A nanobody against a Desulfovibrionaceae Hpt protein

The starting design was a 119-residue nanobody that sat with all three CDR loops against a mostly helical face of its target, an Hpt protein from Desulfovibrionaceae. Nothing here was synthesized or tested; both the structures and the effects on binding were computed. Numbering runs sequentially along each chain, without an antibody scheme.

Target sequence: MNIESLSDELILDTAKSLDRLDGEVEFLREIYGLFLEDGPTRLATISNALDEGDFIKASKAAHSLKGMCGTLNASALMELALELEMACRERNKAEAMRLKNEVERLLDVVVERIAAFMA

Starting binder: QVQLAETGGGLVQPGGARTLSCAASESSYRIIDAGWYRQAPGKPRELVAEIALFGNTNYGDSLKGRFTISRDNAANTVNLQMNNLAPEDTALYYCNADLIYRSKLYDYWGQGTQVTVSS

Computed backbone of the complex, before any changes:
């Protein structure tokens, strides 16, 4: 996936999230705060599981990350997490490692956007 | 200690309707993802319906479109509308939800509310 070509809304759609929460910005800040901690943790779990060849653990962690991204309206990262989950379920280590690196890059962008919003 | 409280159970005639409601006991604990499950005597607990923060829903296979899950974020509740009830719907109905408080998730089950459809 080419991150530079993604629209801002595909990376993190804050306006959509606020609209769906009826403008409850403190509720959205709670959700964003959760991801700042749990998102990177889930990625670390995926990375460690792939290094150990534990595709079941990697798949479960990727599935969890996908769900969190859906809650954030981070649709591009959600799609990457789904692809990573599928590669893990197929035990395709080379593809899973490639997708994990793409997930890491996009997750860093999402985290940066959240941190700017929280500032 | 926060709890989930189910209301709306009771005795109902065949063909009747009921609305179950699930609420967190502390308003500072906000419902993220939630669902309704049921367990009839001697049977495993089964999914009835689940709903995500932004409204995406999923239903158990056996419900045949008779049940509708909805949420009210302002009231911090998740509701299950049950229509055309039959004796096979007799069960203990449980709410399960992820609650967010101070950017942490807490997974809780309610105590359950009995729905009994007379034969």
């Amino acid at each position: 996936m080419n991150i530079e070509s993604l629209s801002d809304e595909l990376i993190l759609d804050t306006a959509k999230s606020l609209d769906r929460l009826d403008g409850e910005v403190e509720f959205l800040r709670e959700i964003y705060g959760l991801f700042l901690e749990d998102g990177p943790t889930r990625l670390a779990t995926i990375s460690n599981a792939l290094d150990e060849g534990d595709f079941i653990k990697a798949s479960k962690a990727a599935h969890s990350l996908k769900g969190m991204c859906g809650t954030l309206n981070a649709s591009a990262l959600m799609e990457l997490a789904l692809e990573l989950e599928m590669a893990c379920r197929e035990r395709n280590k080379a593809e899973a490692m490639r997708l994990k690196n793409e997930v890491e890059r996009l997750l860093d962008v999402v985290v940066e956007r959240i941190a700017a919003f929280m500032a | 200690q926060v709890q989930l409280a189910e209301t709306g159970g009771g005795l109902v005639q065949p063909g009747g309707a009921r609305t179950l409601s699930c609420a967190a006991s502390e308003s500072s604990y906000r419902i993220i993802d939630a669902g309704w499950y049921r367990q009839a005597p001697g049977k495993p607990r089964e999914l009835v319906a689940e709903i995500a923060l932004f409204g995406n829903t999923n239903y158990g296979d056996s419900l045949k479109g008779r049940f509708t899950i909805s949420r009210d974020n302002a009231a911090n509740t998740v509701n299950l509308q049950m229509n055309n009830l039959a004796p096979e719907d007799t069960a203990l109905y449980y709410c399960n939800a992820d609650l967010i408080y101070r950017s942490k998730l807490y997974d809780y089950w309610g105590q359950g509310t009995q729905v009994t459809v007379s034969s």

In CDR1, Arg30 formed a salt bridge with target Glu24 and lay against target Phe27, while Ile32 met target Phe27 and Ile31. In CDR2, Leu53 touched target Leu21 and Phe27, and Phe54 rested among target Ser17, Arg20, Leu21, Thr71 and Asn73. In CDR3, Ile100 covered target Phe27, Glu30, Ile31 and Leu34, Arg102 and Ser103 hydrogen-bonded to target Glu30, and Leu105 leaned on target Leu34. Each mutant was compared with the reference, the best design up to that point, beginning with this one.

After Arg30Gly, the binder was predicted to bind far more loosely. The arginine had paired its positive charge with target Glu24 and laid its side chain against target Phe27. Glycine can do neither, and it also makes a loop more flexible. No reliable pose emerged, so these possible causes could not be separated, and the arginine stayed.

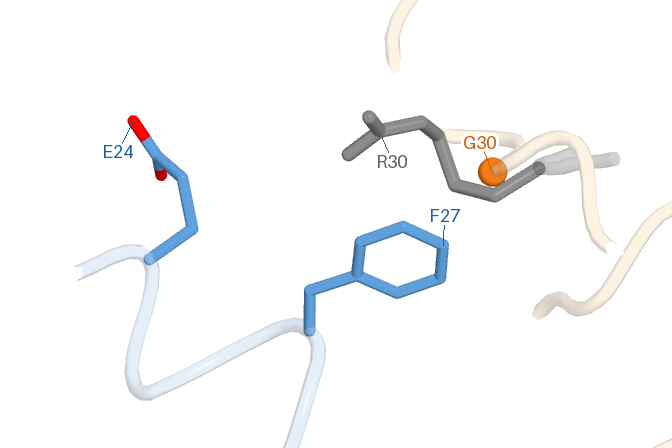
Arg30Gly near target Glu24 and Phe27, with the old side chain in gray, the new one in orange and target residues in blue. Here and below, any dashes link polar atoms that lie close in one sampled model; the discussion ignores those that don't recur across predictions.

The complex bearing Tyr101Phe was predicted to be about as tight as the reference. Either ring only grazed target Glu30, suggesting that the tyrosine hydroxyl contributed little. Binder Leu53 picked up a contact with target Thr71 without evident benefit, and the mutation was not kept.

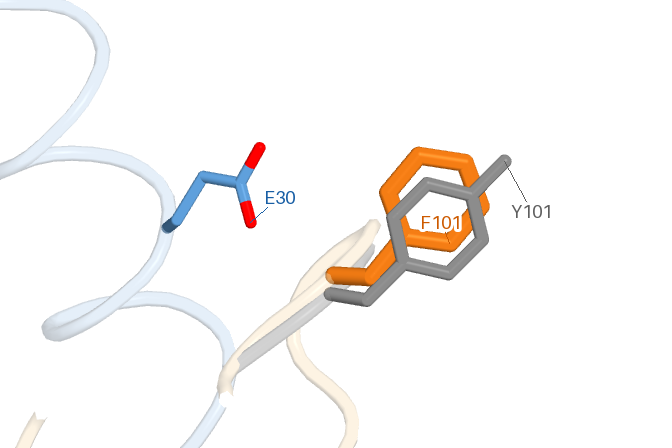
Tyr101Phe beside target Glu30.

Phe54Ser, placed in the reference, shifted predicted binding favorably. The phenylalanine had touched target Ser17, Arg20, Leu21, Thr71 and Asn73, whereas serine merely brushed Arg20. Lost contacts do not explain a gain, but most of those neighbors are polar, and a large hydrophobic ring may have suited them poorly. This mutant became the reference, in which binder Leu53 lay against target Leu21 and Ile31.

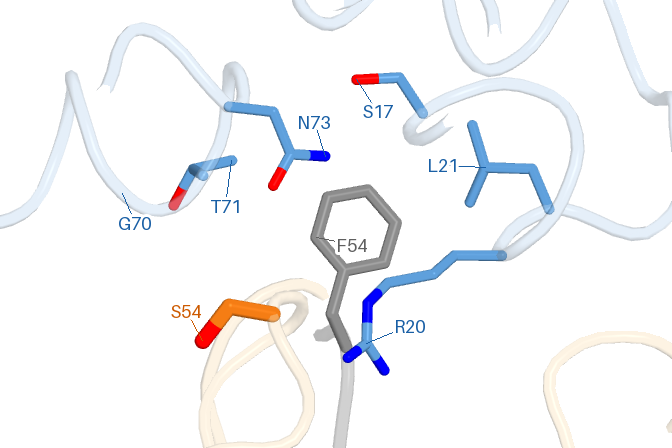
Phe54Ser with target Ser17, Arg20, Leu21, Gly70, Thr71 and Asn73.

Together, Ile31Tyr, Ser54Ile and Ser103Asp were a large predicted loss for binding. The mutant could not be placed with confidence. Binder Ile31 and Ser54 had been only lightly engaged, but Ser103 had hydrogen-bonded to target Glu30 and sat against target Gly33. An aspartate there might be repelled by the glutamate, although the added bulk at the other two positions could equally have mattered.

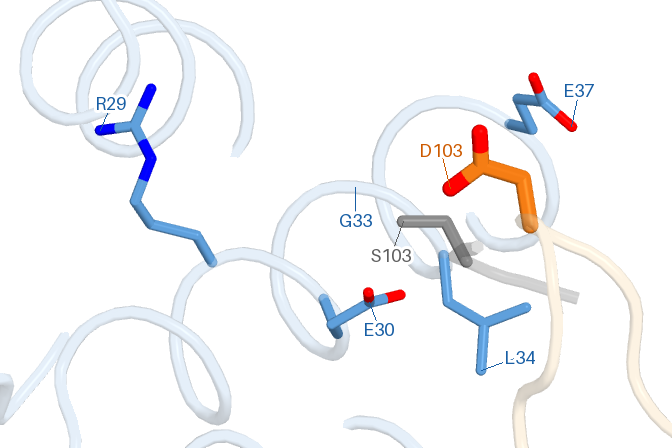
Ser103Asp, laid onto the earlier design's pose, with target Arg29, Glu30, Gly33, Leu34 and Glu37.

Arg30Thr, Leu53Phe and Ser54Tyr made the binder much worse at binding in the prediction. Threonine still touched target Phe27 but gave up the salt bridge to Glu24. Phe53 met target Leu21 and Phe27, and Tyr54 made hydrogen bonds to target Arg20 and the backbone of Thr71. Meanwhile binder Ile32 lost its hold on target Phe27 and Ile31. The new bonds evidently did not rescue the combination. The missing salt bridge echoed Arg30Gly, but its share of the loss was unknown.

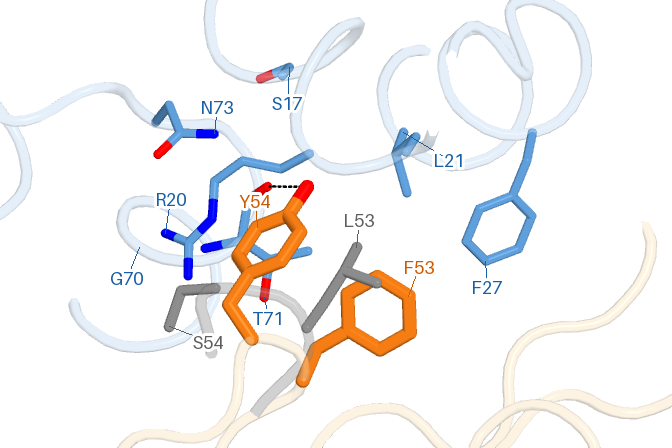
Leu53Phe and Ser54Tyr with target Ser17, Arg20, Leu21, Phe27, Gly70, Thr71 and Asn73.

The model estimated that Ser54Phe, Ile100Gly and Ser103Gly greatly diminished binding. No dependable pose was found. The first mutation reversed the earlier gain, the second removed a hydrophobic side chain from target Glu30, Ile31 and Leu34, and the third removed a hydroxyl beside target Glu30. Two glycines may also have left CDR3 too floppy, though no single cause was isolated.

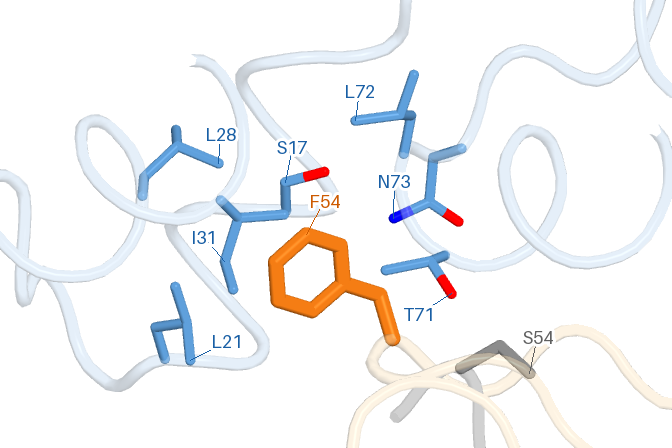
Ser54Phe with target Ser17, Leu21, Leu28, Ile31, Thr71, Leu72 and Asn73.

After Ser103Ala, the binder was expected to bind more loosely. Alanine kept the contact with target Gly33 and the hydrogen bond from the binder's backbone to target Glu30. What disappeared was the bond to the backbone of Glu30, which presumably needed the serine hydroxyl. That probably accounted for the loss, and the reference kept its serine.

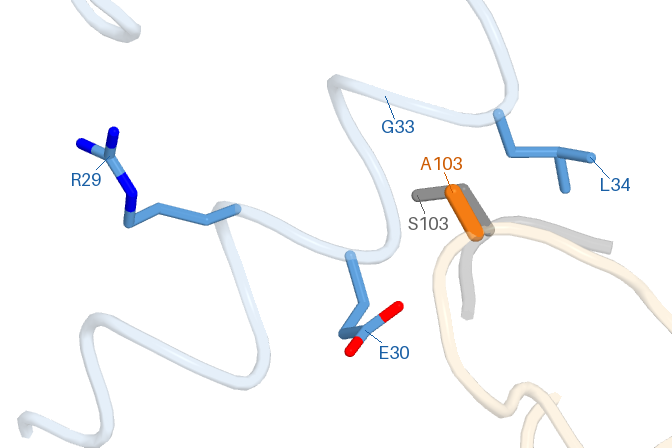
Ser103Ala with target Arg29, Glu30, Gly33 and Leu34.

The complex with Arg102Lys was computed to be essentially as tight as the reference. Both residues bonded to target Glu30 through their own backbone, an interaction that needs no particular side chain. Since both are positive, this swap did not test whether charge mattered. Arginine was retained.

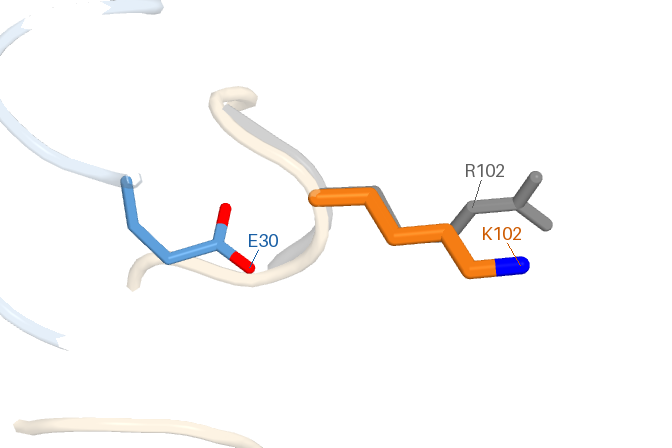
Arg102Lys beside target Glu30.

Introducing Leu53Ile, Ile100Val and Leu105Ser shifted predicted binding unfavorably. Ile53 touched target Leu21, Phe27 and Thr71, Val100 touched target Phe27, Glu30 and Leu34, and Ser105 still reached target Leu34. However, positions 53 and 100 both left target Ile31, binder Ile32 let go of target Phe27 and Ile31, and binder Ser103 lost its bond to the backbone of target Glu30. Poorer coverage of the hydrophobic patch was a plausible cause, attributable only to the three mutations as a group.

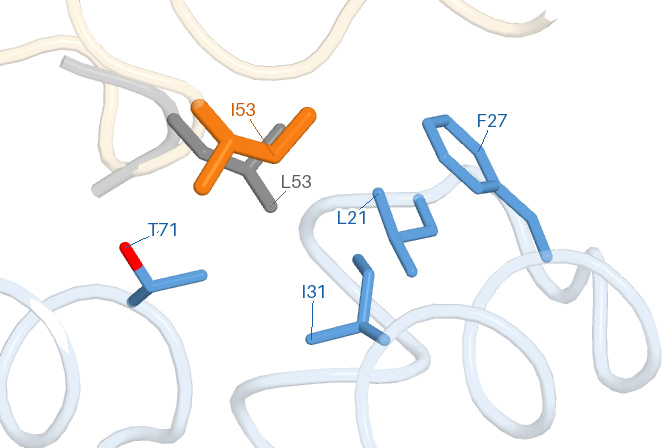
Leu53Ile with target Leu21, Phe27, Ile31 and Thr71.

The combination of Ile32Tyr, Arg102Asn and Ser103Ala was a predicted gain for binding. Where isoleucine had touched target Phe27 and Ile31, Tyr32 reached target Leu34 and Thr71, a span that suits a longer aromatic side chain with a polar tip. Asn102 and Ala103 kept their backbone bonds to target Glu30, though the serine's extra bond was again gone. Binder Leu53 left target Leu21 and now lay on Phe27, Ile31 and Thr71, while binder Ile100 left target Ile31. Because Ser103Ala alone had been unfavorable, the benefit probably came from one or both of its partners, or from the combination. All three were carried into the new reference.

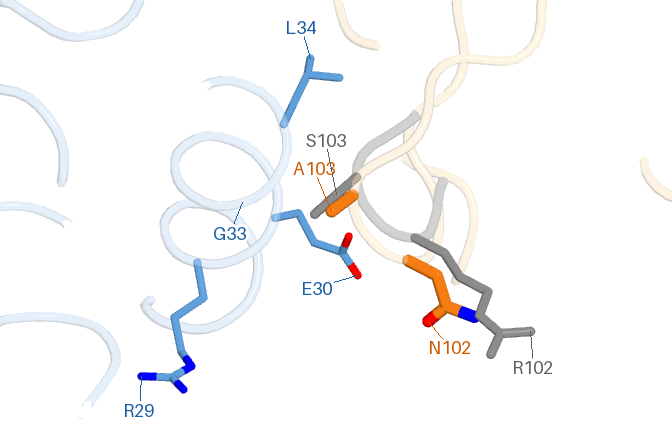
Ser103Ala and Arg102Asn with target Arg29, Glu30, Gly33 and Leu34.

With Leu53Tyr, Ser54Lys and Tyr101Phe, the binder was modelled as binding the target far worse. Its position on the target became uncertain. Tyr101Phe had been neutral in an earlier background, so suspicion fell on CDR2. Tyrosine may have crowded the space leucine filled among target Phe27, Ile31 and Thr71, and lysine would have brought a long, positive side chain near target Arg20.

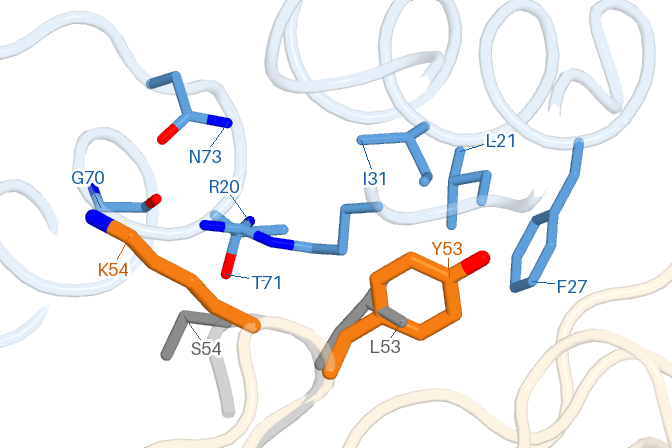
Leu53Tyr and Ser54Lys, laid onto the earlier design's pose, with target Arg20, Leu21, Phe27, Ile31, Gly70, Thr71 and Asn73.

The calculation indicated that Tyr32Trp sharply weakened binding. Tyrosine had fitted against target Leu34 and Thr71, but tryptophan yielded no trustworthy pose. A site that had accommodated both isoleucine and tyrosine may have had no room for the wider double ring. Tyr32 stayed.

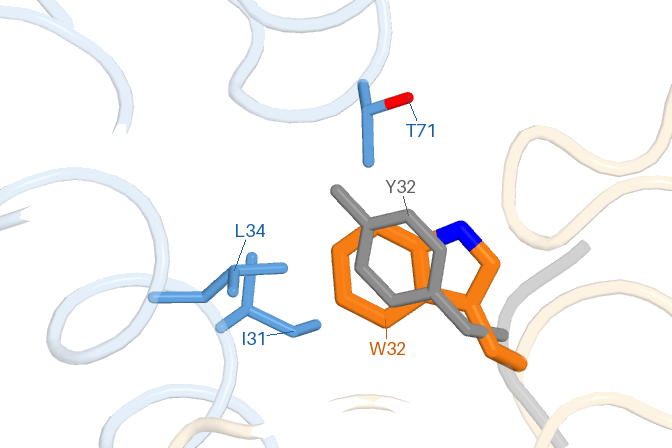
Tyr32Trp with target Ile31, Leu34 and Thr71.

After Leu105Val, the binder was predicted to hold the target much more loosely. Valine touched target Leu34 just as leucine had, so the contacts did not explain the drop. A shorter side chain that branches next to the backbone might fit less snugly or disturb the loop. Size alone was an incomplete answer, since the earlier mutant containing Ser105 had lost less, albeit against a different reference.

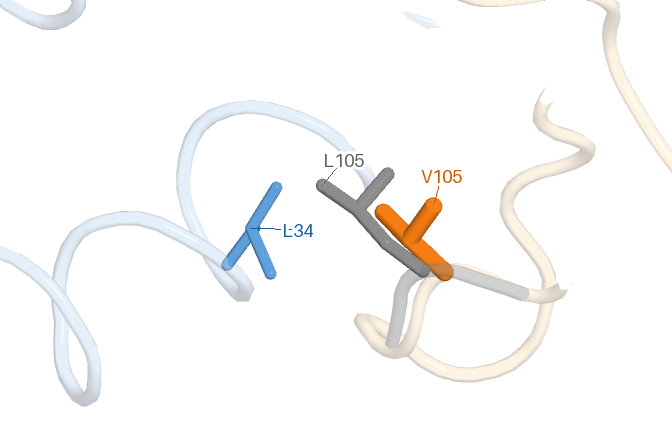
Leu105Val beside target Leu34.

The complex carrying Leu105Tyr was expected to be far looser than the reference. Leucine's contact with target Leu34 gave way to a complex with no well-defined pose. With both smaller and larger replacements faring badly, the position seemed to depend on leucine's particular shape, and Leu105 was kept.

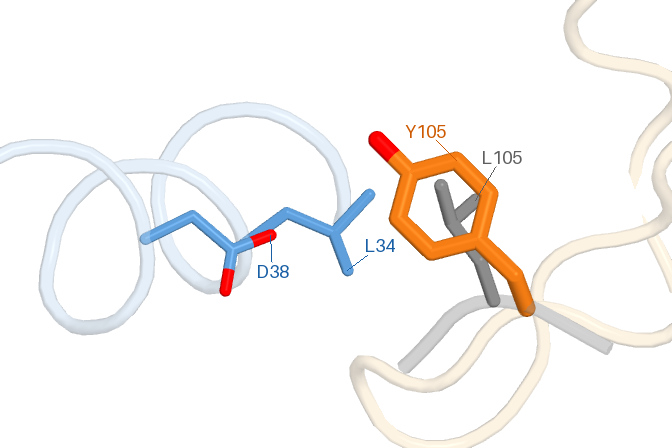
Leu105Tyr with target Leu34 and Asp38.

Ser54Asp, placed in the reference, moved predicted binding strongly in the unfavorable direction. Serine had lightly touched target Arg20, Gly70 and Thr71. Aspartate only skimmed Arg20, forming no salt bridge, and binder Tyr32 lost target Thr71. A carboxylate is costly to draw out of water without a good partner, which may have unsettled this edge of the interface. A nearby opposite charge was not enough, and serine remained.

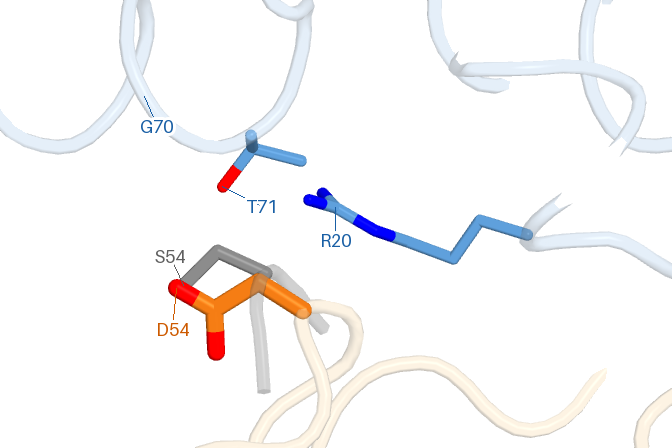
Ser54Asp with target Arg20, Gly70 and Thr71.

Leu53Met was a predicted loss for binding. Methionine met the same target residues as leucine, Phe27, Ile31 and Thr71, and binder Ile100 even regained target Ile31. The contacts therefore offered no explanation, though the more flexible methionine may have paid more to be held in place. It was not adopted.

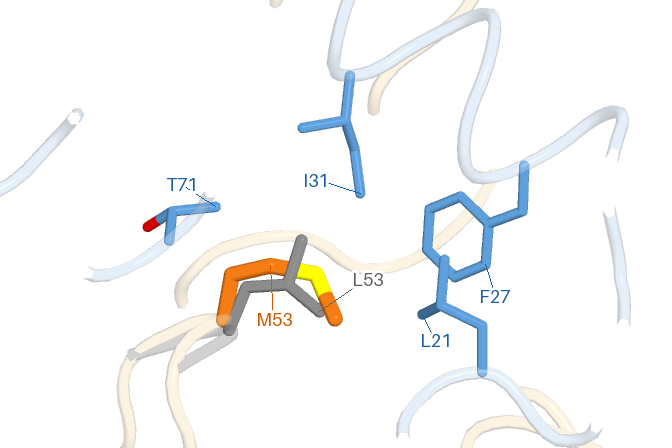
Leu53Met with target Leu21, Phe27, Ile31 and Thr71.

The best design overall was thus the reference carrying Ile32Tyr, Phe54Ser, Arg102Asn and Ser103Ala. It was predicted to bind far better than the starting design, with a confidently modelled interface.

Final binder: QVQLAETGGGLVQPGGARTLSCAASESSYRIYDAGWYRQAPGKPRELVAEIALSGNTNYGDSLKGRFTISRDNAANTVNLQMNNLAPEDTALYYCNADLIYNAKLYDYWGQGTQVTVSS

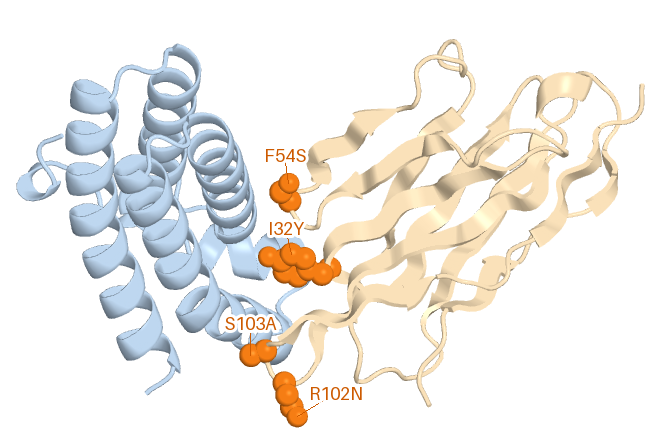
The whole final complex, with the target in pale blue, the binder in pale orange and the side chains that differ from the start as orange spheres.

The predictions favored a binder that covered the target's hydrophobic patch of Phe27, Ile31 and Leu34 with closely fitted side chains. Leucine was preferred at binder positions 53 and 105. Isoleucine at 100 and tyrosine at 32 completed the patch, although Ile100 was changed, and Tyr32 introduced, only alongside other mutations. At the rim, the predictions favored arginine at 30 to pair with target Glu24, and a small, uncharged serine at 54 near target Arg20. Positions 102 and 103 held target Glu30 through their backbones. Arginine, lysine and asparagine all preserved that bond at 102, while at 103 serine did better than alanine when compared alone. Position 101 took tyrosine or phenylalanine equally well.

The changes to avoid, by these predictions, were removing the arginine at 30, enlarging 32 to tryptophan, putting methionine at 53, placing phenylalanine or aspartate at 54, and substituting valine or tyrosine at 105. Aromatic rings at 53, other large residues at 54, aspartate at 103 and glycines in CDR3 were also suspect, but appeared only in combinations.